Engineer: Which surface of the target, Coenzyme PQQ synthesis D from Thermobaculum terrenum, does this nanobody cover? Here are the sequences.

Target: MRLGRVLAVTPDAVPTRREGVSAHSLDEDLVLYPDGGDQAFLLNATAARVWQLLDGRTSLLAASTRIADEYGVDPDEALGDVLELAEYLRDAGLILTDGCVRGAEG

Starting nanobody: QVQLQESGGGLVQPGGSLRLSCAASGRIPSDVVLSWFRQAPGKEREFVAVATWSGRSTFYADSVQGRFTVSRDDAKNTVYLQMNSLKPEDTAVYYCAILERRRFYNHVSYWGQGTQVTVSA

Analyst: It covers strands bearing L26, V31 and L42, loops carrying the acidic D27 and D38, and a helical patch around D81 and L85. Numbering runs sequentially along each chain, without an antibody scheme. Every structure and binding effect here is a model's prediction, not an experimental finding.

Engineer: What does F59I do in the binder's CDR2?

Analyst: The mutant comes out behind the starting design in the prediction. F59 rests against the target's H24, V31 and Y33, whereas isoleucine yields no reliable pose. A short, branched side chain may be unable to span that patch.

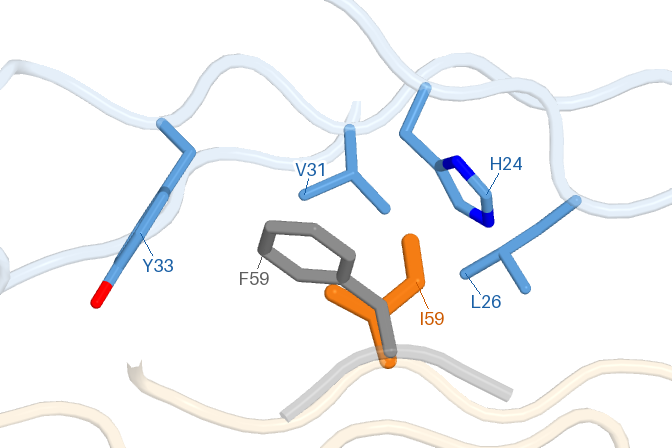
F59I, overlaid on the earlier design's pose near target H24, V31 and Y33, with the old side chain gray, the new one orange and target residues blue. Each close-up shows one of several predicted models, with close polar atoms joined by dashes; the discussion ignores those that don't recur across predictions.

Engineer: And V33Y, in CDR1?

Analyst: It is predicted to bind far more tightly and becomes the incumbent, the best design so far. Valine reaches only the target's L42. Tyrosine also lies against L26 and D29 and hydrogen-bonds to D29, while binder R101 gains a salt bridge to target E28. A ring with a polar tip seems well suited to this spot, where leucines border an acid.

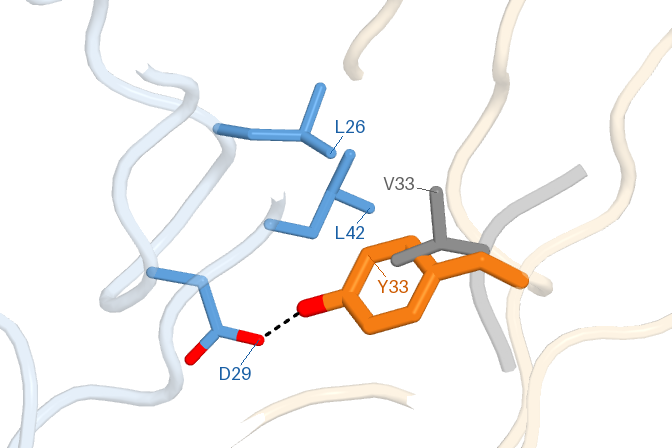
V33Y beside target L26, D29 and L42.

Engineer: How does S57N fare in CDR2?

Analyst: It falls far behind the incumbent in the prediction. Both side chains hydrogen-bond to target D27, but asparagine loses serine's contact with L26. The larger amide may fit poorly, though that small contact change hardly explains so large a drop.

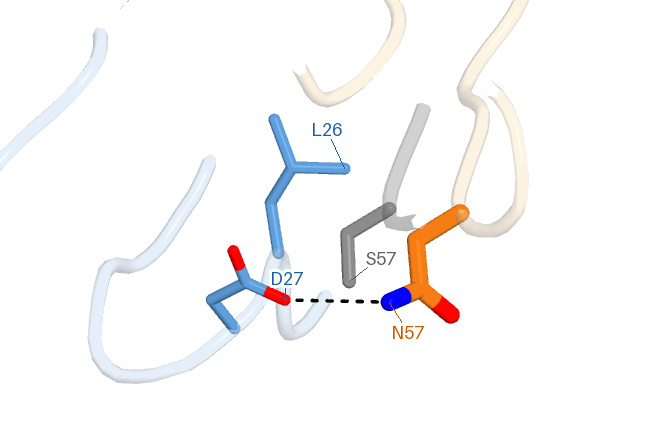
S57N beside target L26 and D27.

Engineer: What about T52S in CDR2 with N106Y in CDR3?

Analyst: The pair comes out ahead in the prediction, and both carry forward. Y106 keeps asparagine's backbone hydrogen bond to target L42, adds a hydrogen bond to D29, and extends its packing to D29, L43 and N44. S52 only grazes D27, where threonine meets both L26 and D27, and binder R101 loses its salt bridges. The tyrosine looks the likelier source of the gain, but neither mutation is isolated.

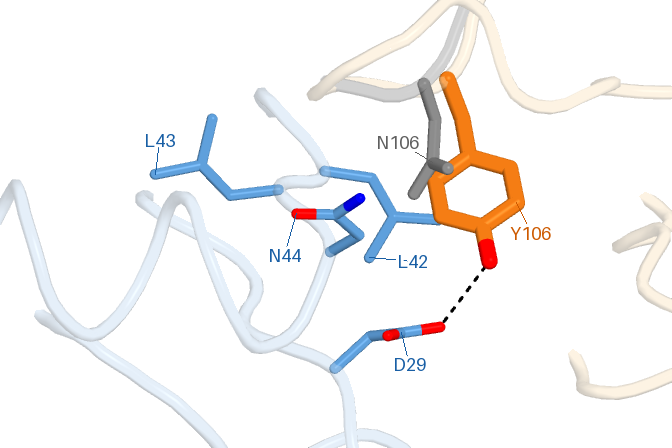
N106Y among target D29, L42, L43 and N44.

Engineer: Suppose CDR2 takes T58S and CDR3 takes F104I.

Analyst: That mutant is predicted to bind more weakly. Binder position 58 only brushes target L26 either way. I104 retains phenylalanine's backbone hydrogen bond to N44 and its packing with D81 and L85, while the neighbouring binder Y105 loses L43. Isoleucine's branching near the backbone could disturb the loop, but the contacts leave the cause unclear.

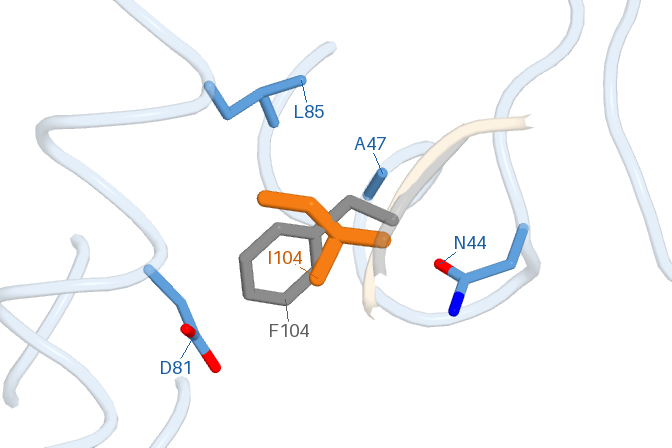
F104I near target N44, D81 and L85.

Engineer: What happens with Y33R and Y106H in the binder's CDR1 and CDR3?

Analyst: Together they come out behind in the prediction. R33 forms salt bridges with target E28 and D29 but gives up both the packing and the backbone hydrogen bond at L26. H106 still bonds to D29 and L42, yet packs only against L42. Matching the target's charge apparently cannot make up for the combined loss of ring contact.

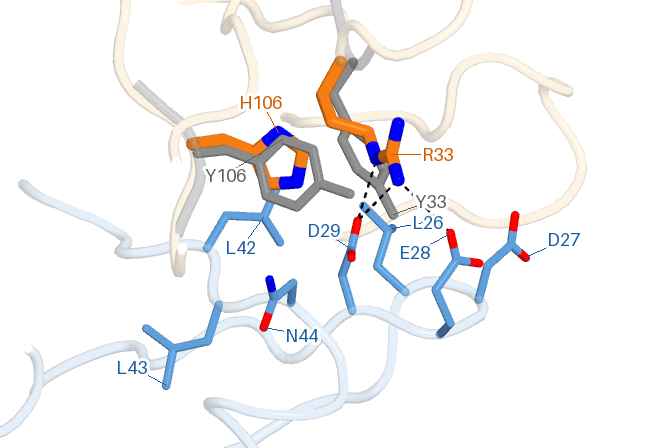
Y33R and Y106H with target L26, E28, D29 and L42.

Engineer: And F59S combined with Y106M?

Analyst: Predicted binding is far weaker. No dependable pose emerges, so new contacts cannot be read. The mutations remove one ring from the target's H24, V31 and Y33 and another from the region around D29 and L42. Either loss, or both, could be responsible.

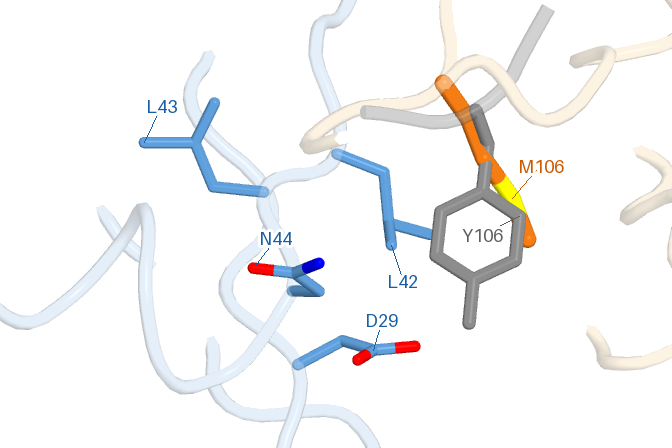
Y106M with target D29, L42, L43 and N44.

Engineer: How about R56L in CDR2, plus L99I and Y105F in CDR3?

Analyst: The trio lands behind the incumbent in the prediction. Binder position 56 has no lasting contact before or after, and 99 only skims target L42. F105 stays against Y88 but lacks tyrosine's contact with L43. That is the visible difference, although the other mutations could act through loop shape.

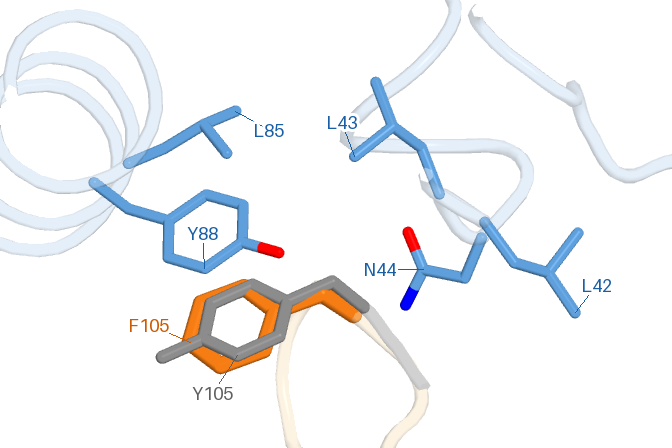
Y105F near target L43, L85 and Y88.

Engineer: What does the binder make of F59R alone?

Analyst: It is predicted to bind much more weakly. Arginine keeps target H24 and finds a hydrogen bond to the S25 backbone, but leaves the target's V31 and Y33. Binder Y33 also loses its bond to the L26 backbone. A charged tip is probably a poor cover for this largely nonpolar patch.

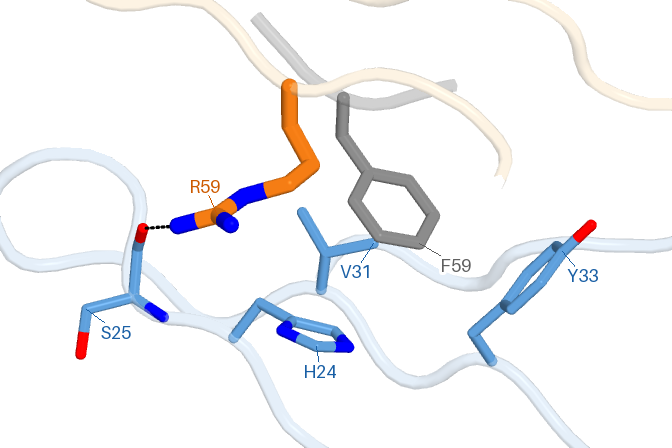
F59R near target H24, S25, V31 and Y33.

Engineer: Take T58A in CDR2 with R103K and F104L in CDR3.

Analyst: This mutant comes out ahead in the prediction and becomes the incumbent, with all three mutations retained. A58 remains marginal to the interface. K103 preserves arginine's salt bridges to target D81 and E84. L104 keeps the N44 backbone bond and the packing with D81 and L85, and adds T46. Binder S52 also gains a hydrogen bond to D27. Leucine may fit the helices better, but the credit belongs to the group. Binder Y105 loses L43 here too, so that loss alone is unlikely to explain the earlier setbacks.

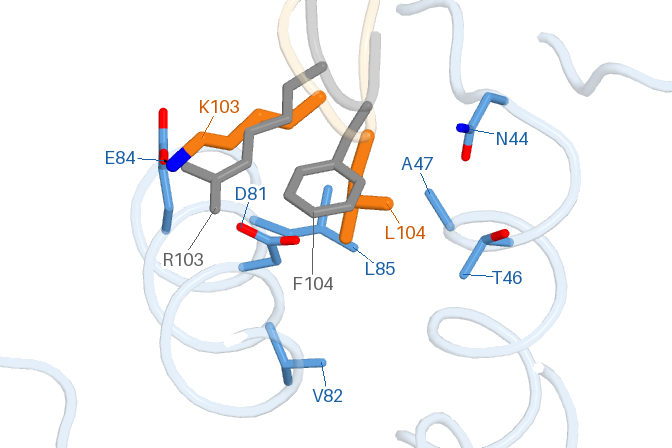
F104L and R103K against target N44, T46, D81, E84 and L85.

Engineer: From there, what does L104M do?

Analyst: It comes out about level in the prediction, so leucine stays. Methionine keeps the same target contacts and also reaches A47. Either flexible nonpolar chain seems adequate, and the extra reach brings no evident benefit.

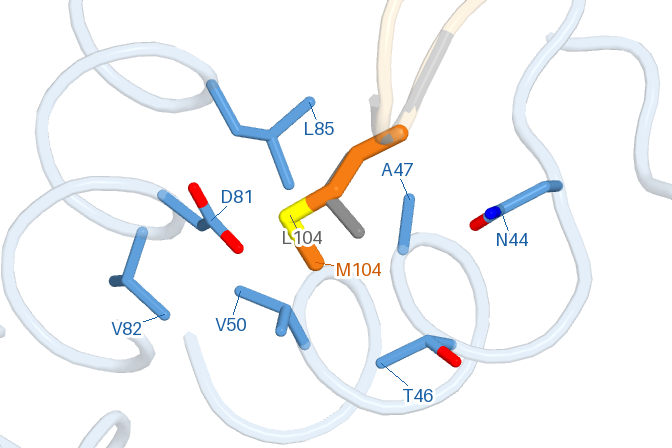
L104M among target T46, A47, D81 and L85.

Engineer: And W53Y in CDR2?

Analyst: Predicted binding is essentially unchanged, and the incumbent stands. Tryptophan makes only glancing contact with target D27, and tyrosine makes no consistent contact at all, so there is probably little to lose.

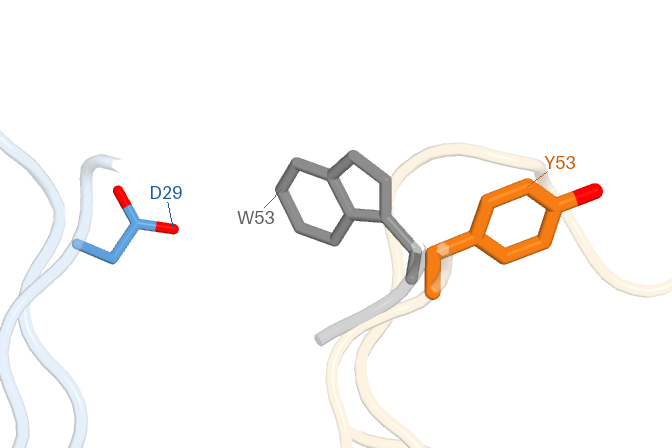
W53Y shown with target D29.

Engineer: What about Y33H in the binder's CDR1?

Analyst: The prediction puts it roughly even with the incumbent, which keeps tyrosine. Histidine still packs with target L26 and L42 and hydrogen-bonds to D29. The bond to the L26 backbone goes, while binder W53 gains one to E28. A smaller ring with a hydrogen-bond donor appears to serve as well.

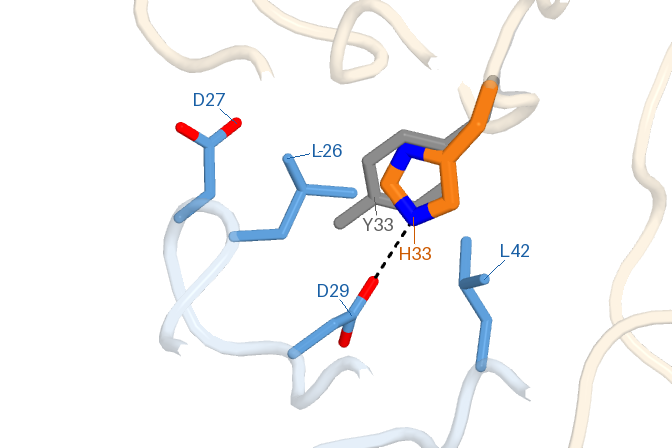
Y33H beside target L26, D29 and L42.

Engineer: How do V50I and S52Y in CDR2 fare with Y106W in CDR3?

Analyst: They come out behind in the prediction. All three side chains grow, yet contact shrinks. I50 only grazes target L26, Y52 loses both L26 and the hydrogen bond to D27, and W106 loses N44 and the hydrogen bond to D29. The added bulk may prevent a close fit, though no single mutation can be blamed.

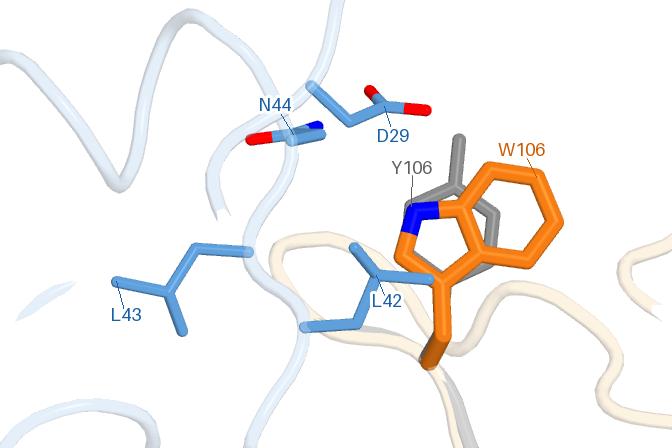
Y106W among target D29, L42, L43 and N44.

Engineer: What is the result of F59M?

Analyst: It is predicted to bind about as tightly, and phenylalanine stays. Methionine covers the same target residues, H24, V31 and Y33. Aromaticity therefore seems optional here, provided the side chain is nonpolar and reaches far enough.

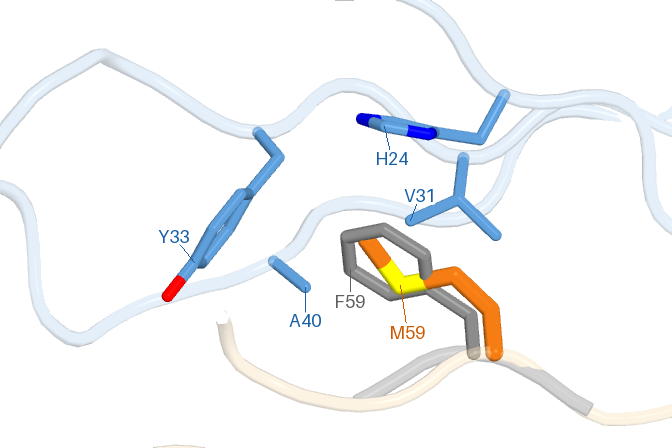
F59M near target H24, V31 and Y33.

Engineer: Consider Y33W, S52E and R101L, one in each CDR.

Analyst: The mutant finishes about level in the prediction and is not adopted. W33 keeps the packing with target L26, D29 and L42 and the hydrogen bond to D29. L101 meets N44 as arginine does. E52 trades a hydrogen bond to D27 for a close approach of like charges, normally unfavorable. Binder V50 loses L26, but S57 and F59 pick it up, so gains and losses may cancel.

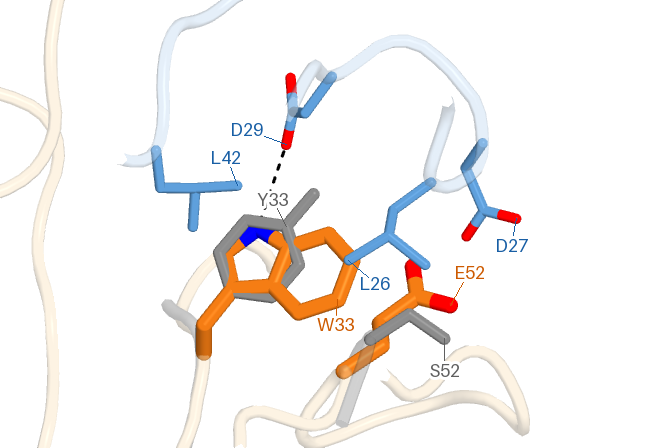
Y33W and S52E near target L26, D27, D29 and L42.

Engineer: And F59W?

Analyst: Predicted binding barely moves, so the incumbent remains. Tryptophan covers the target's H24, V31 and Y33 and extends to A40, while binder Y33 loses its bond to the L26 backbone. The patch seems to accommodate a larger ring without rewarding it.

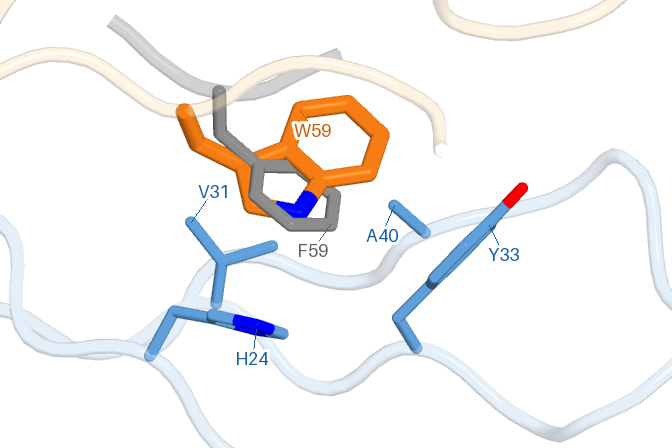
F59W near target H24, V31, Y33 and A40.

Engineer: What about Y33W together with V50A and S52A?

Analyst: That mutant is predicted to bind far more weakly. W33 makes the same contacts as in the earlier, level mutant. However, A50 no longer reaches target L26, and A52 loses L26 and the hydrogen bond to D27. Shortening both side chains plausibly leaves a gap around L26, although neither alanine is tested alone.

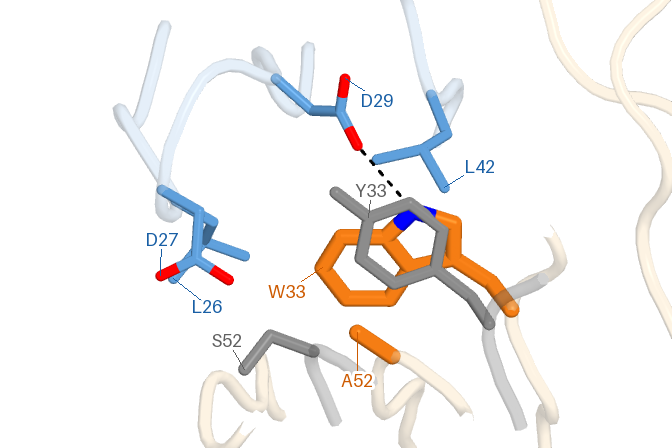
Y33W and S52A near target L26, D27, D29 and L42.

Engineer: Which design is best overall?

Analyst: The one carrying V33Y, T52S, T58A, R103K, F104L and N106Y. It comes out far ahead of the start in the prediction, with a confidently modelled interface.

Final nanobody: QVQLQESGGGLVQPGGSLRLSCAASGRIPSDVYLSWFRQAPGKEREFVAVASWSGRSAFYADSVQGRFTVSRDDAKNTVYLQMNSLKPEDTAVYYCAILERRKLYYHVSYWGQGTQVTVSA

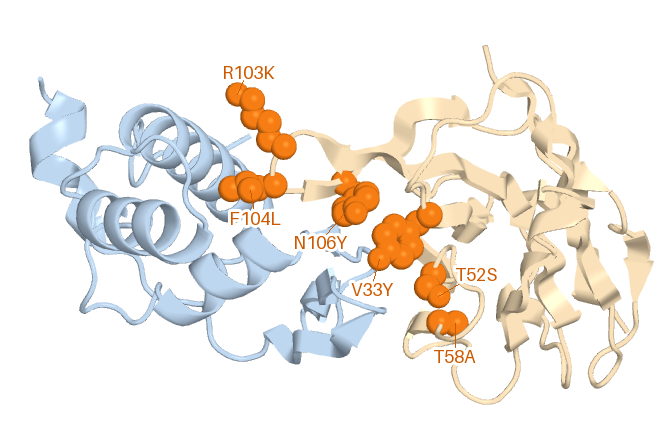
The whole final complex, with the target pale blue, the binder pale orange and side chains that differ from the start as orange spheres.

Engineer: So what does this target want from a binder?

Analyst: The predictions favor covering its exposed nonpolar strand residues while hydrogen-bonding to the nearby acids. Binder position 33 suits a ring with a donor, tyrosine or histidine, spanning target L26 and L42 and bonding to D29. Tyrosine at 106 meets D29 and L42 through N44. Position 59 needs a long or broad nonpolar side chain, such as phenylalanine, methionine or tryptophan, over the target's H24, V31 and Y33.

Against the helices, the favored designs put a positive charge at binder 103 by target D81 and E84, and leucine or methionine at 104 by T46 and L85. In CDR2, they keep valine at 50 against target L26 and serine at 52 and 57 beside D27.

The predictions argue against isoleucine or arginine at binder 59 and asparagine at 57. Less certainly, because the mutations come in groups, they disfavor shrinking 50 and 52 together and replacing tyrosine at 106.